Scientist: How does a small protein grip a site where exposed strand backbone and oily side chains lie among charged groups? The target is the CS domain of chimpanzee dynein axonemal assembly factor 4, and the design is a 93-residue minibinder.

The target sequence is: LQVSDYSWQQTKTAVFLSLPLKGVCVRDTDVFCMENYLKVNFPPFLFEAFLYAPIDDESSKAKIGNDTIVFTLYKKEAAMWETLS

The starting binder is: MSKKLKKLQKEMDKKIEKIAEEIDFDSPNDVEIVAYYLSSILKKFGYNEGFEFKIPRKKDYKNLSKKERKEKLRKLLKKFAKEFIKKLAKKEQ

Computed backbone of the complex, before any changes:
């Protein structure tokens, strides 16, 4: 299943991506992050994005709560993106 | 640091150690699992914003034994908890 109710916001320097955790088996989650790619496998859902521009995957963060996980992806080049991917 | 935050730090460290004993605790994806449970502890103490952590790079764990992965993950999570407590302490000033 693909995630359909994600949201994202941005500044010139960062992307904030919110994914819902409702109905997710947190025990089986797996996050894979590279410069132009983010995959979040949180069964039964999968979120996958080939990012619009490169991010600094070494500095990227997540904040996990009961209902959401928010990724902070820091951009390598400061610019507003037209789309997430 | 307040009495509340010292208790919170102890609870988080205790949870990290308990999970490390209960599961294999040898994969970087175990960070997300522990962070989820730490967020629940934060909520009990009135902090609803969630637990923040850096996403582990899988390549940093590729050539480590299970024992080495476990120790590295244990240290990393305690570091994240300590850093988070410092952030909370600054907000209270």
């Amino acid at each position: 299943l693909q995630v359909s109710d994600y949201s994202w916001q941005q500044t010139k320097t960062a992307v904030f991506l919110s994914l819902p955790l409702k109905g997710v088996c947190v025990r089986d989650t797996d996050v894979f992050c590279m410069e132009n790619y983010l995959k979040v496998n949180f069964p039964p859902f999968l979120f996958e994005a080939f990012l619009y521009a490169p991010i600094d995957d070494e500095s990227s963060k997540a904040k996990i709560g009961n209902d959401t996980i928010v990724f902070t992806l820091y951009k390598k080049e400061a610019a507003m993106w037209e789309t997430l991917s | 640091m307040s009495k509340k935050l010292k208790k919170l730090q102890k609870e988080m460290d205790k949870k990290i150690e308990k999970i490390a004993e209960e599961i294999d605790f040898d994969s970087p994806n175990d960070v997300e699992i522990v962070a989820y449970y730490l967020s629940s502890i934060l909520k009990k103490f009135g902090y609803n914003e969630g637990f923040e952590f850096k996403i582990p790079r899988k390549k940093d764990y590729k050539n480590l034994s299970k024992k080495e992965r476990k120790e590295k993950l244990r240290k990393l999570l305690k570091k994240f908890a300590k850093e988070f407590i410092k952030k909370l302490a600054k907000k209270e000033q």

Colleague: It has to make up for the water it displaces from polar groups while fitting the nonpolar surface. All structures and outcomes here are computed, so experiments might show something different. Each round compares a replacement with the baseline, the best design so far.

Scientist: Does Glu52 to Trp, in the binder's strand, reduce its hold on the target?

Colleague: Yes, the predicted hold is greatly reduced. Glu52 rests against target Lys61, whereas with Trp the binder has no reliable placement. The bulky ring may fit poorly beside that lysine, though there are no trustworthy new contacts to confirm it. Glu stays.

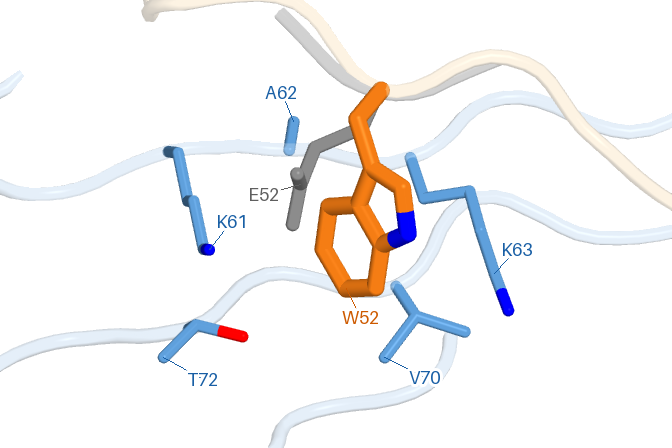
Glu52 to Trp, with the old side chain gray, the new one orange, and target Lys61, Ala62, Lys63, Val70 and Thr72 blue. Here and below, any dashes link polar atoms that lie close in one sampled model; the description keeps to bonds found in a majority of the models.

Scientist: Weaker or stronger: the binder with Phe53 to Leu, next along the strand?

Colleague: Much weaker, by prediction. Phe53 makes a backbone hydrogen bond with target Ala62 and packs against Ala62 and Ile64. With Leu, the pose becomes uncertain. Leucine offers the same backbone, so the larger ring probably supplies packing that supports the strand pairing. Phe is kept.

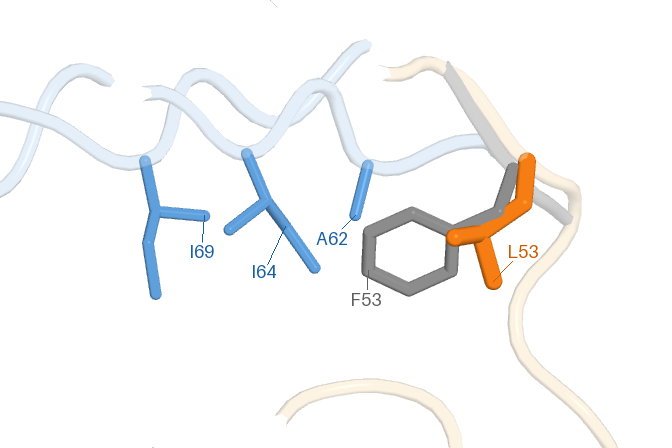
Phe53 to Leu, with target Ala62, Ile64 and Ile69.

Scientist: Would you expect Glu52 to Ala to loosen the hold?

Colleague: Yes, the modelled hold loosens sharply, and again no dependable pose emerges. Alanine has little reach toward target Lys61. Since both Trp and Ala fare badly, the position may need a flexible, polar side chain of moderate length. The baseline is unchanged.

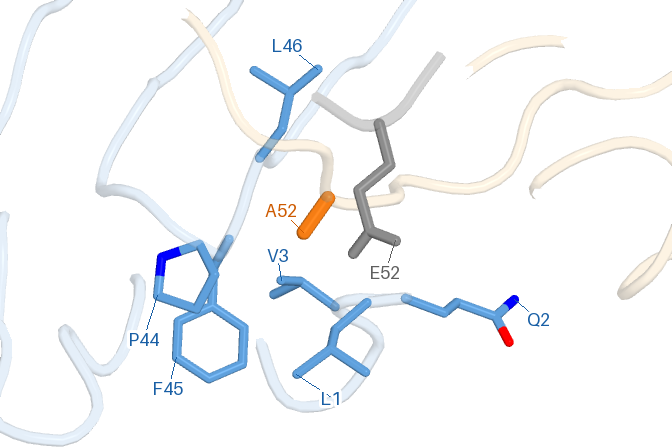
Glu52 to Ala, with the old binder laid onto the new pose beside target Leu1, Gln2, Val3, Pro44, Phe45 and Leu46.

Scientist: Does the Ser39 to Gln variant, altered in the second helix, bind more tightly than the baseline?

Colleague: No, it is predicted to bind less tightly. Ser39 only grazes target Ile64, Gly65 and Asn66. Gln presses against Ile64 and Gly65, and binder Glu52 gains contact with target Lys63, but binder Tyr36 loses Ile64. The longer side chain may crowd its helical neighbour, and Ser remains.

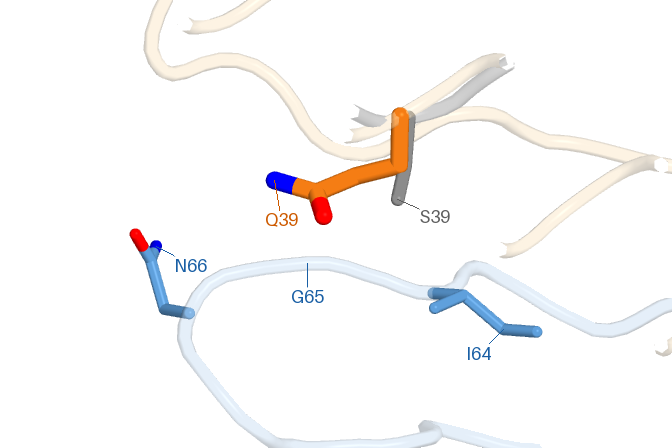
Ser39 to Gln, with target Ile64, Gly65 and Asn66.

Scientist: Does Glu32 to Tyr, in the same helix, reduce the hold?

Colleague: No, the computed hold becomes firmer. Glu32 touches target Val31, while Tyr also reaches Ala62 and Ile69. An aromatic ring plausibly suits this nonpolar patch better than a carboxylate. Elsewhere, binder Asn29 gains a hydrogen bond to the Val31 backbone, and binder Lys43 meets target Asn66 and pairs with Asp67, although binder Lys58 loses its salt bridge to target Asp30. Tyr32 joins the baseline.

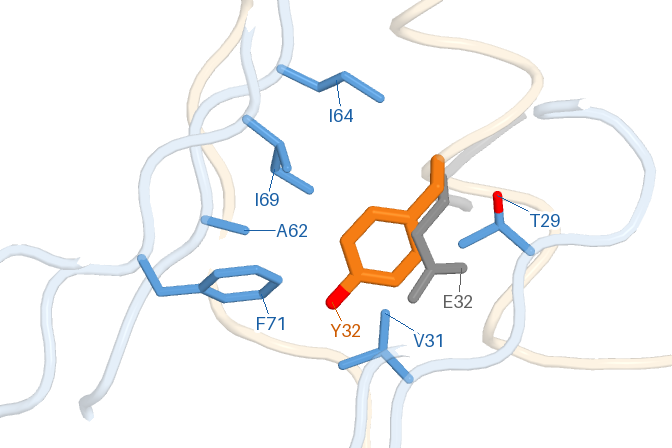
Glu32 to Tyr, with target Thr29, Val31, Ala62, Ile64, Ile69 and Phe71.

Scientist: Weaker or stronger: the binder with Tyr32 to Leu?

Colleague: Weaker in the prediction. Leu keeps target Val31 but gives up Ala62 and Ile69. Being hydrophobic seems insufficient without the ring's reach, so Tyr stays.

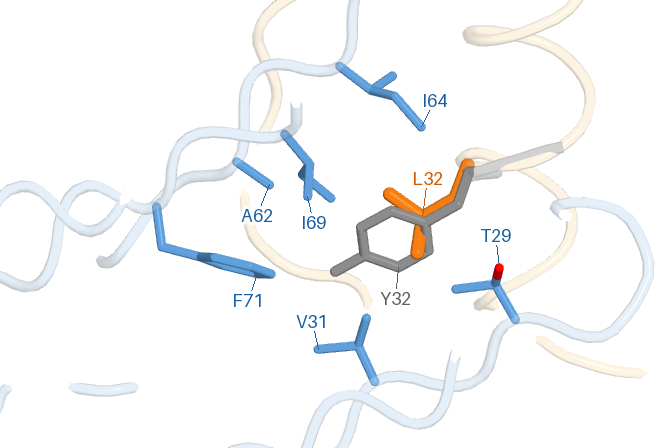
Tyr32 to Leu, with target Thr29, Val31, Ala62, Ile64, Ile69 and Phe71.

Scientist: Would you expect Ile23 to Arg, in a binder loop, to loosen the hold?

Colleague: No, it tightens the predicted hold. Ile23 has no lasting target contact, and Arg sits near target Arg27, where like charges should repel, so the local contact does not explain the gain. Farther away, binder Ser40 gains a hydrogen bond to target Asn66 and binder Arg57 meets target Asp57. Binder Tyr32 loses target Ala62, and binder Lys43 loses target Asn66 and Asp67. Arg23 is carried forward.

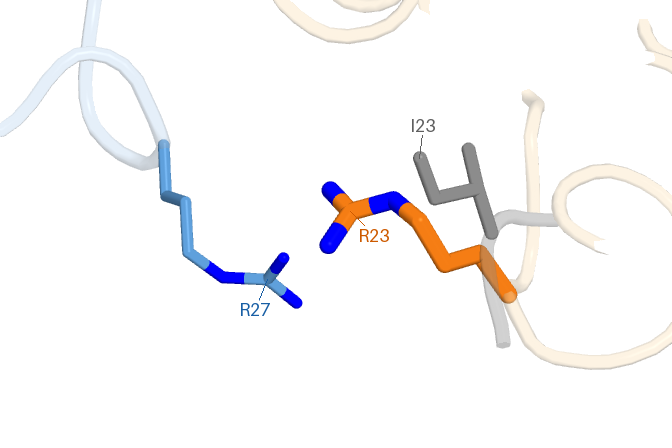
Ile23 to Arg, with target Arg27.

Scientist: Does the Asn29 to Val variant, early in the second helix, bind more tightly than the baseline?

Colleague: No, about as tightly, as modelled. Asn29 hydrogen-bonds to target Asp30 and the Val31 backbone. Val trades those bonds for packing against target Thr29, and binder Arg23 is no longer close to target Arg27. These changes may offset one another. Asn is retained.

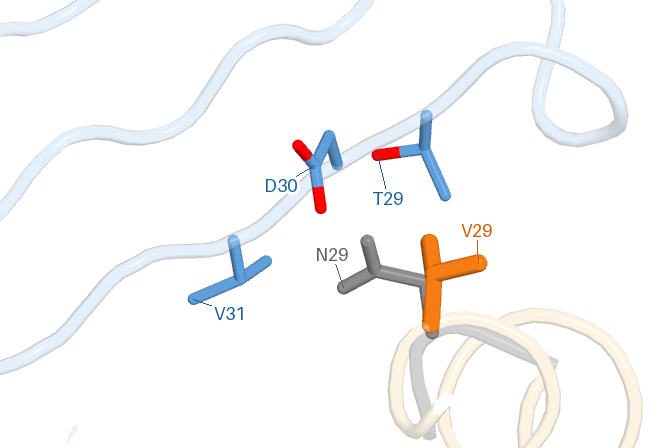
Asn29 to Val, with target Thr29, Asp30 and Val31.

Scientist: Does Ala35 to Phe, midway along that helix, reduce the hold?

Colleague: No, the predicted hold is essentially unaffected. Both residues merely brush target Ile64, so the ring adds no substantial packing, while binder Arg57 loses contact with target Asp57. Ala stays.

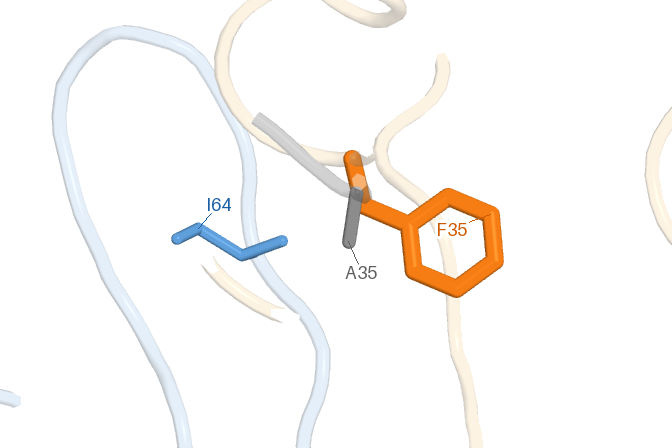
Ala35 to Phe, with target Ile64.

Scientist: Weaker or stronger: Tyr32 to Leu, now that the binder carries Arg23?

Colleague: Again predicted to be weaker. In this baseline Tyr32 lies against target Val31, Ile69 and Phe71, whereas Leu contacts only Thr29. That supports the idea that the ring spans a hydrophobic patch which leucine cannot cover. Tyr is kept.

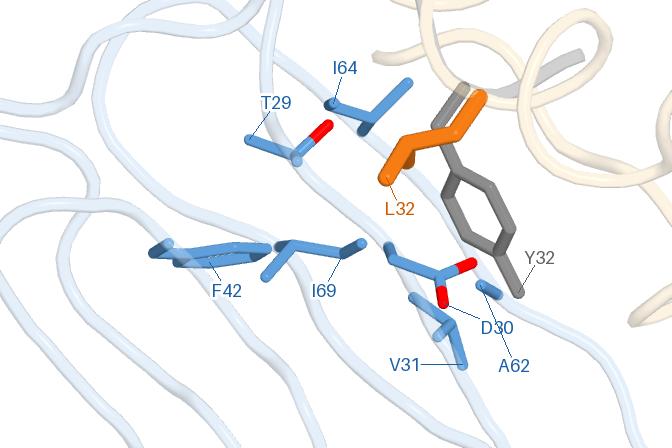
Tyr32 to Leu, with target Thr29, Asp30, Val31, Phe42, Ala62, Ile64 and Ile69.

Scientist: Would you expect Ala35 to Asp to loosen the hold?

Colleague: Yes, the computed hold loosens greatly. Where Ala skims target Ile64, Asp contacts Lys63 and Ile64 and hydrogen-bonds to the Ile64 backbone. However, binder Tyr36, Ser39 and Ser40 lose their respective contacts with target Leu21, Gly65 and Asn66. Since Phe is tolerated, size is an unlikely cause. Partly burying a charge may be costly and may shift the helix. Ala remains.

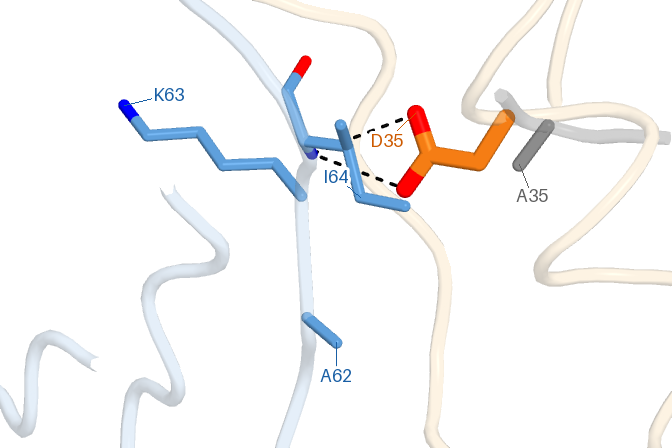
Ala35 to Asp, with target Ala62, Lys63 and Ile64.

Scientist: With Leu73 to Asn in its fourth helix, does the binder hold more tightly than the baseline?

Colleague: Yes, more tightly, by prediction. Neither residue makes a steady target contact. Binder Ile33 gains packing against target Thr29, and binder Lys58 against target Phe32, so the effect is presumably indirect, by a route the contacts do not reveal. Asn73 enters the baseline.

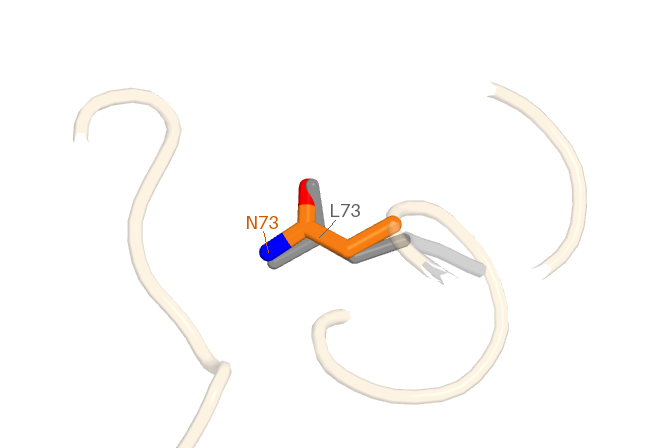
Leu73 to Asn in the binder, with no target residue near enough to draw.

Scientist: Does Tyr36 to Phe, in the second helix, reduce the hold?

Colleague: No, the modelled hold is about the same. Both rings sit against target Leu21, Val26, Ile64 and Asn66, although binder Ile33 loses target Thr29. The hydroxyl appears dispensable, but its removal brings no advantage, so Tyr stays.

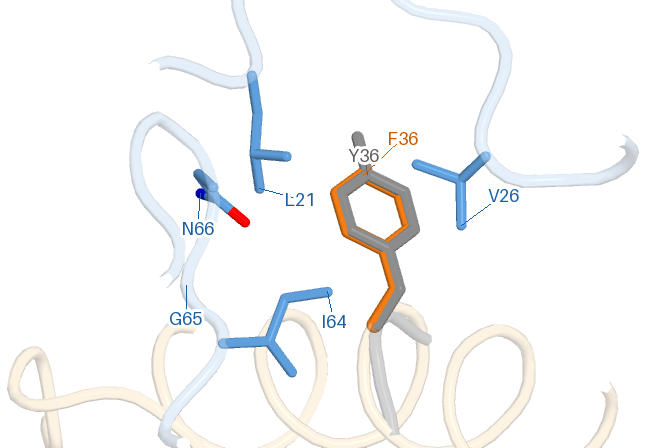
Tyr36 to Phe, with target Leu21, Val26, Ile64, Gly65 and Asn66.

Scientist: Weaker or stronger: the binder with Lys43 to Arg, farther along that helix?

Colleague: Neither, according to the prediction. Lys43 hardly reaches target Asn66, while Arg packs against it and forms a hydrogen bond. Binder Arg57 also gains a salt bridge to target Asp57, but binder Ile33 and Ser39 lose target Thr29 and Gly65, respectively. Gains and losses may cancel, and Lys is kept.

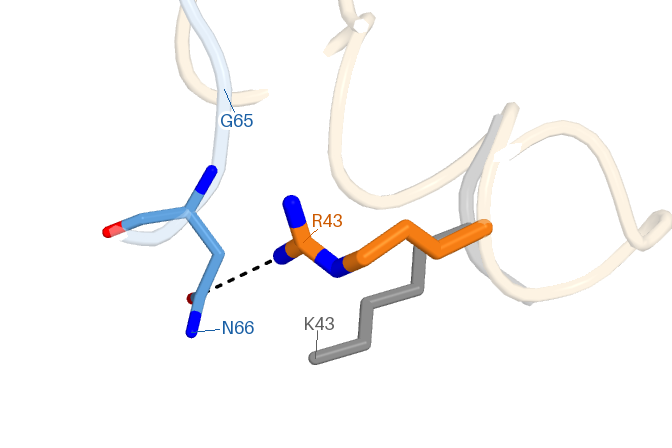
Lys43 to Arg, with target Gly65 and Asn66.

Scientist: Would you expect Glu52 to Gln, back in the strand, to loosen the hold?

Colleague: No, the expected hold is roughly unchanged. Glu52 now packs against target Lys61 and Lys63 and forms a salt bridge with Lys61. Gln preserves the packing without the bridge. Set beside Trp and Ala on the starting design, this suggests that length and shape matter more here than charge. Glu remains.

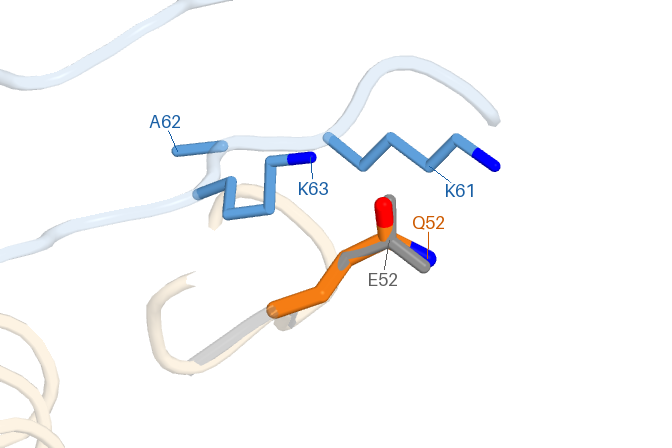
Glu52 to Gln, with target Lys61, Ala62 and Lys63.

Scientist: Does the Asn29 to Arg variant bind more tightly than the baseline?

Colleague: No, its predicted binding is similar. Asn29 here hydrogen-bonds to target Asp30 and the backbones of Thr29 and Val31. Arg simply leans on Asp30, without a salt bridge. Binder Arg57 gains one with target Asp57, while binder Ile33 loses target Val26 and Thr29. The Asn bonds seem replaceable, but the baseline stands.

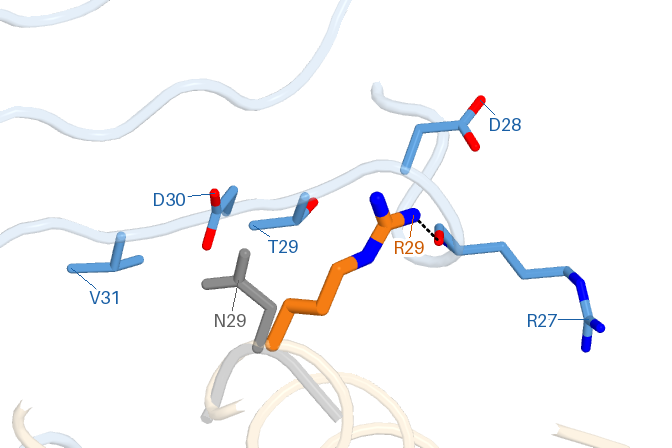
Asn29 to Arg, with target Arg27, Asp28, Thr29, Asp30 and Val31.

Scientist: Does Asn29 to Asp reduce the hold?

Colleague: No, the computed hold is much the same. Asp still touches target Thr29 and Asp30, but keeps only the hydrogen bond to the Val31 backbone and puts a like charge near Asp30. Binder Tyr32 picks up target Thr29 as binder Ile33 loses it. Surrounding water may soften the repulsion. Asn stays.

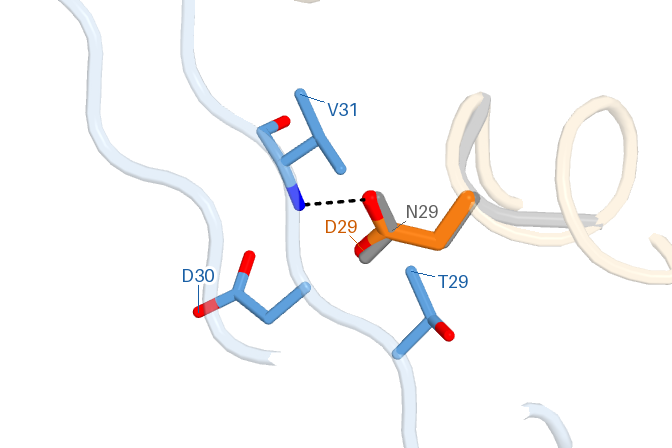
Asn29 to Asp, with target Thr29, Asp30 and Val31.

Scientist: Which design comes out best overall?

Colleague: The one combining Glu32 to Tyr, Ile23 to Arg and Leu73 to Asn. It is predicted to bind far better than the start, with a confidently modelled interface.

Its sequence is: MSKKLKKLQKEMDKKIEKIAEERDFDSPNDVYIVAYYLSSILKKFGYNEGFEFKIPRKKDYKNLSKKERKEKNRKLLKKFAKEFIKKLAKKEQ

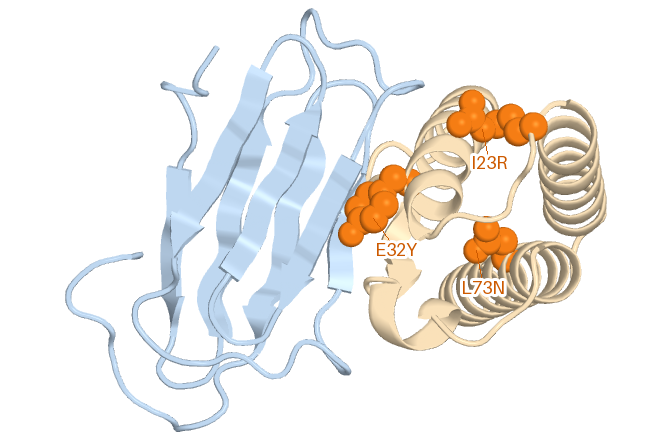
The whole final complex, with the target pale blue, the binder pale orange, and the changed side chains Arg23, Tyr32 and Asn73 as orange spheres.

Scientist: What does this target want from a binder, then?

Colleague: The predictions favor a paired strand with a helix packed alongside. Binder Phe51, Phe53 and Ile55 make backbone hydrogen bonds to target Ile64, Ala62 and Ser60, respectively. Position 53 does far better with Phe than Leu, and position 52 suits Glu or Gln lying against the target's lysines.

On the helix, they favor aromatic rings over the nonpolar patches: Tyr at 32 against target Val31, Ile69 and Phe71, and Tyr or Phe at 36 against target Leu21, Val26 and Ile64. Polar links surround this core, including binder Ser40 to target Asn66 and binder Lys58 to target Asp30. Binder positions 29 and 43 tolerate the alternatives tried, while Arg23 and Asn73 help for unclear reasons.

The predictions disfavor Trp or Ala at binder position 52, Leu or Glu at 32, Gln in place of the small Ser39, and Asp at 35. Those last two suggest avoiding a new local contact that comes at the expense of the helix's existing packing.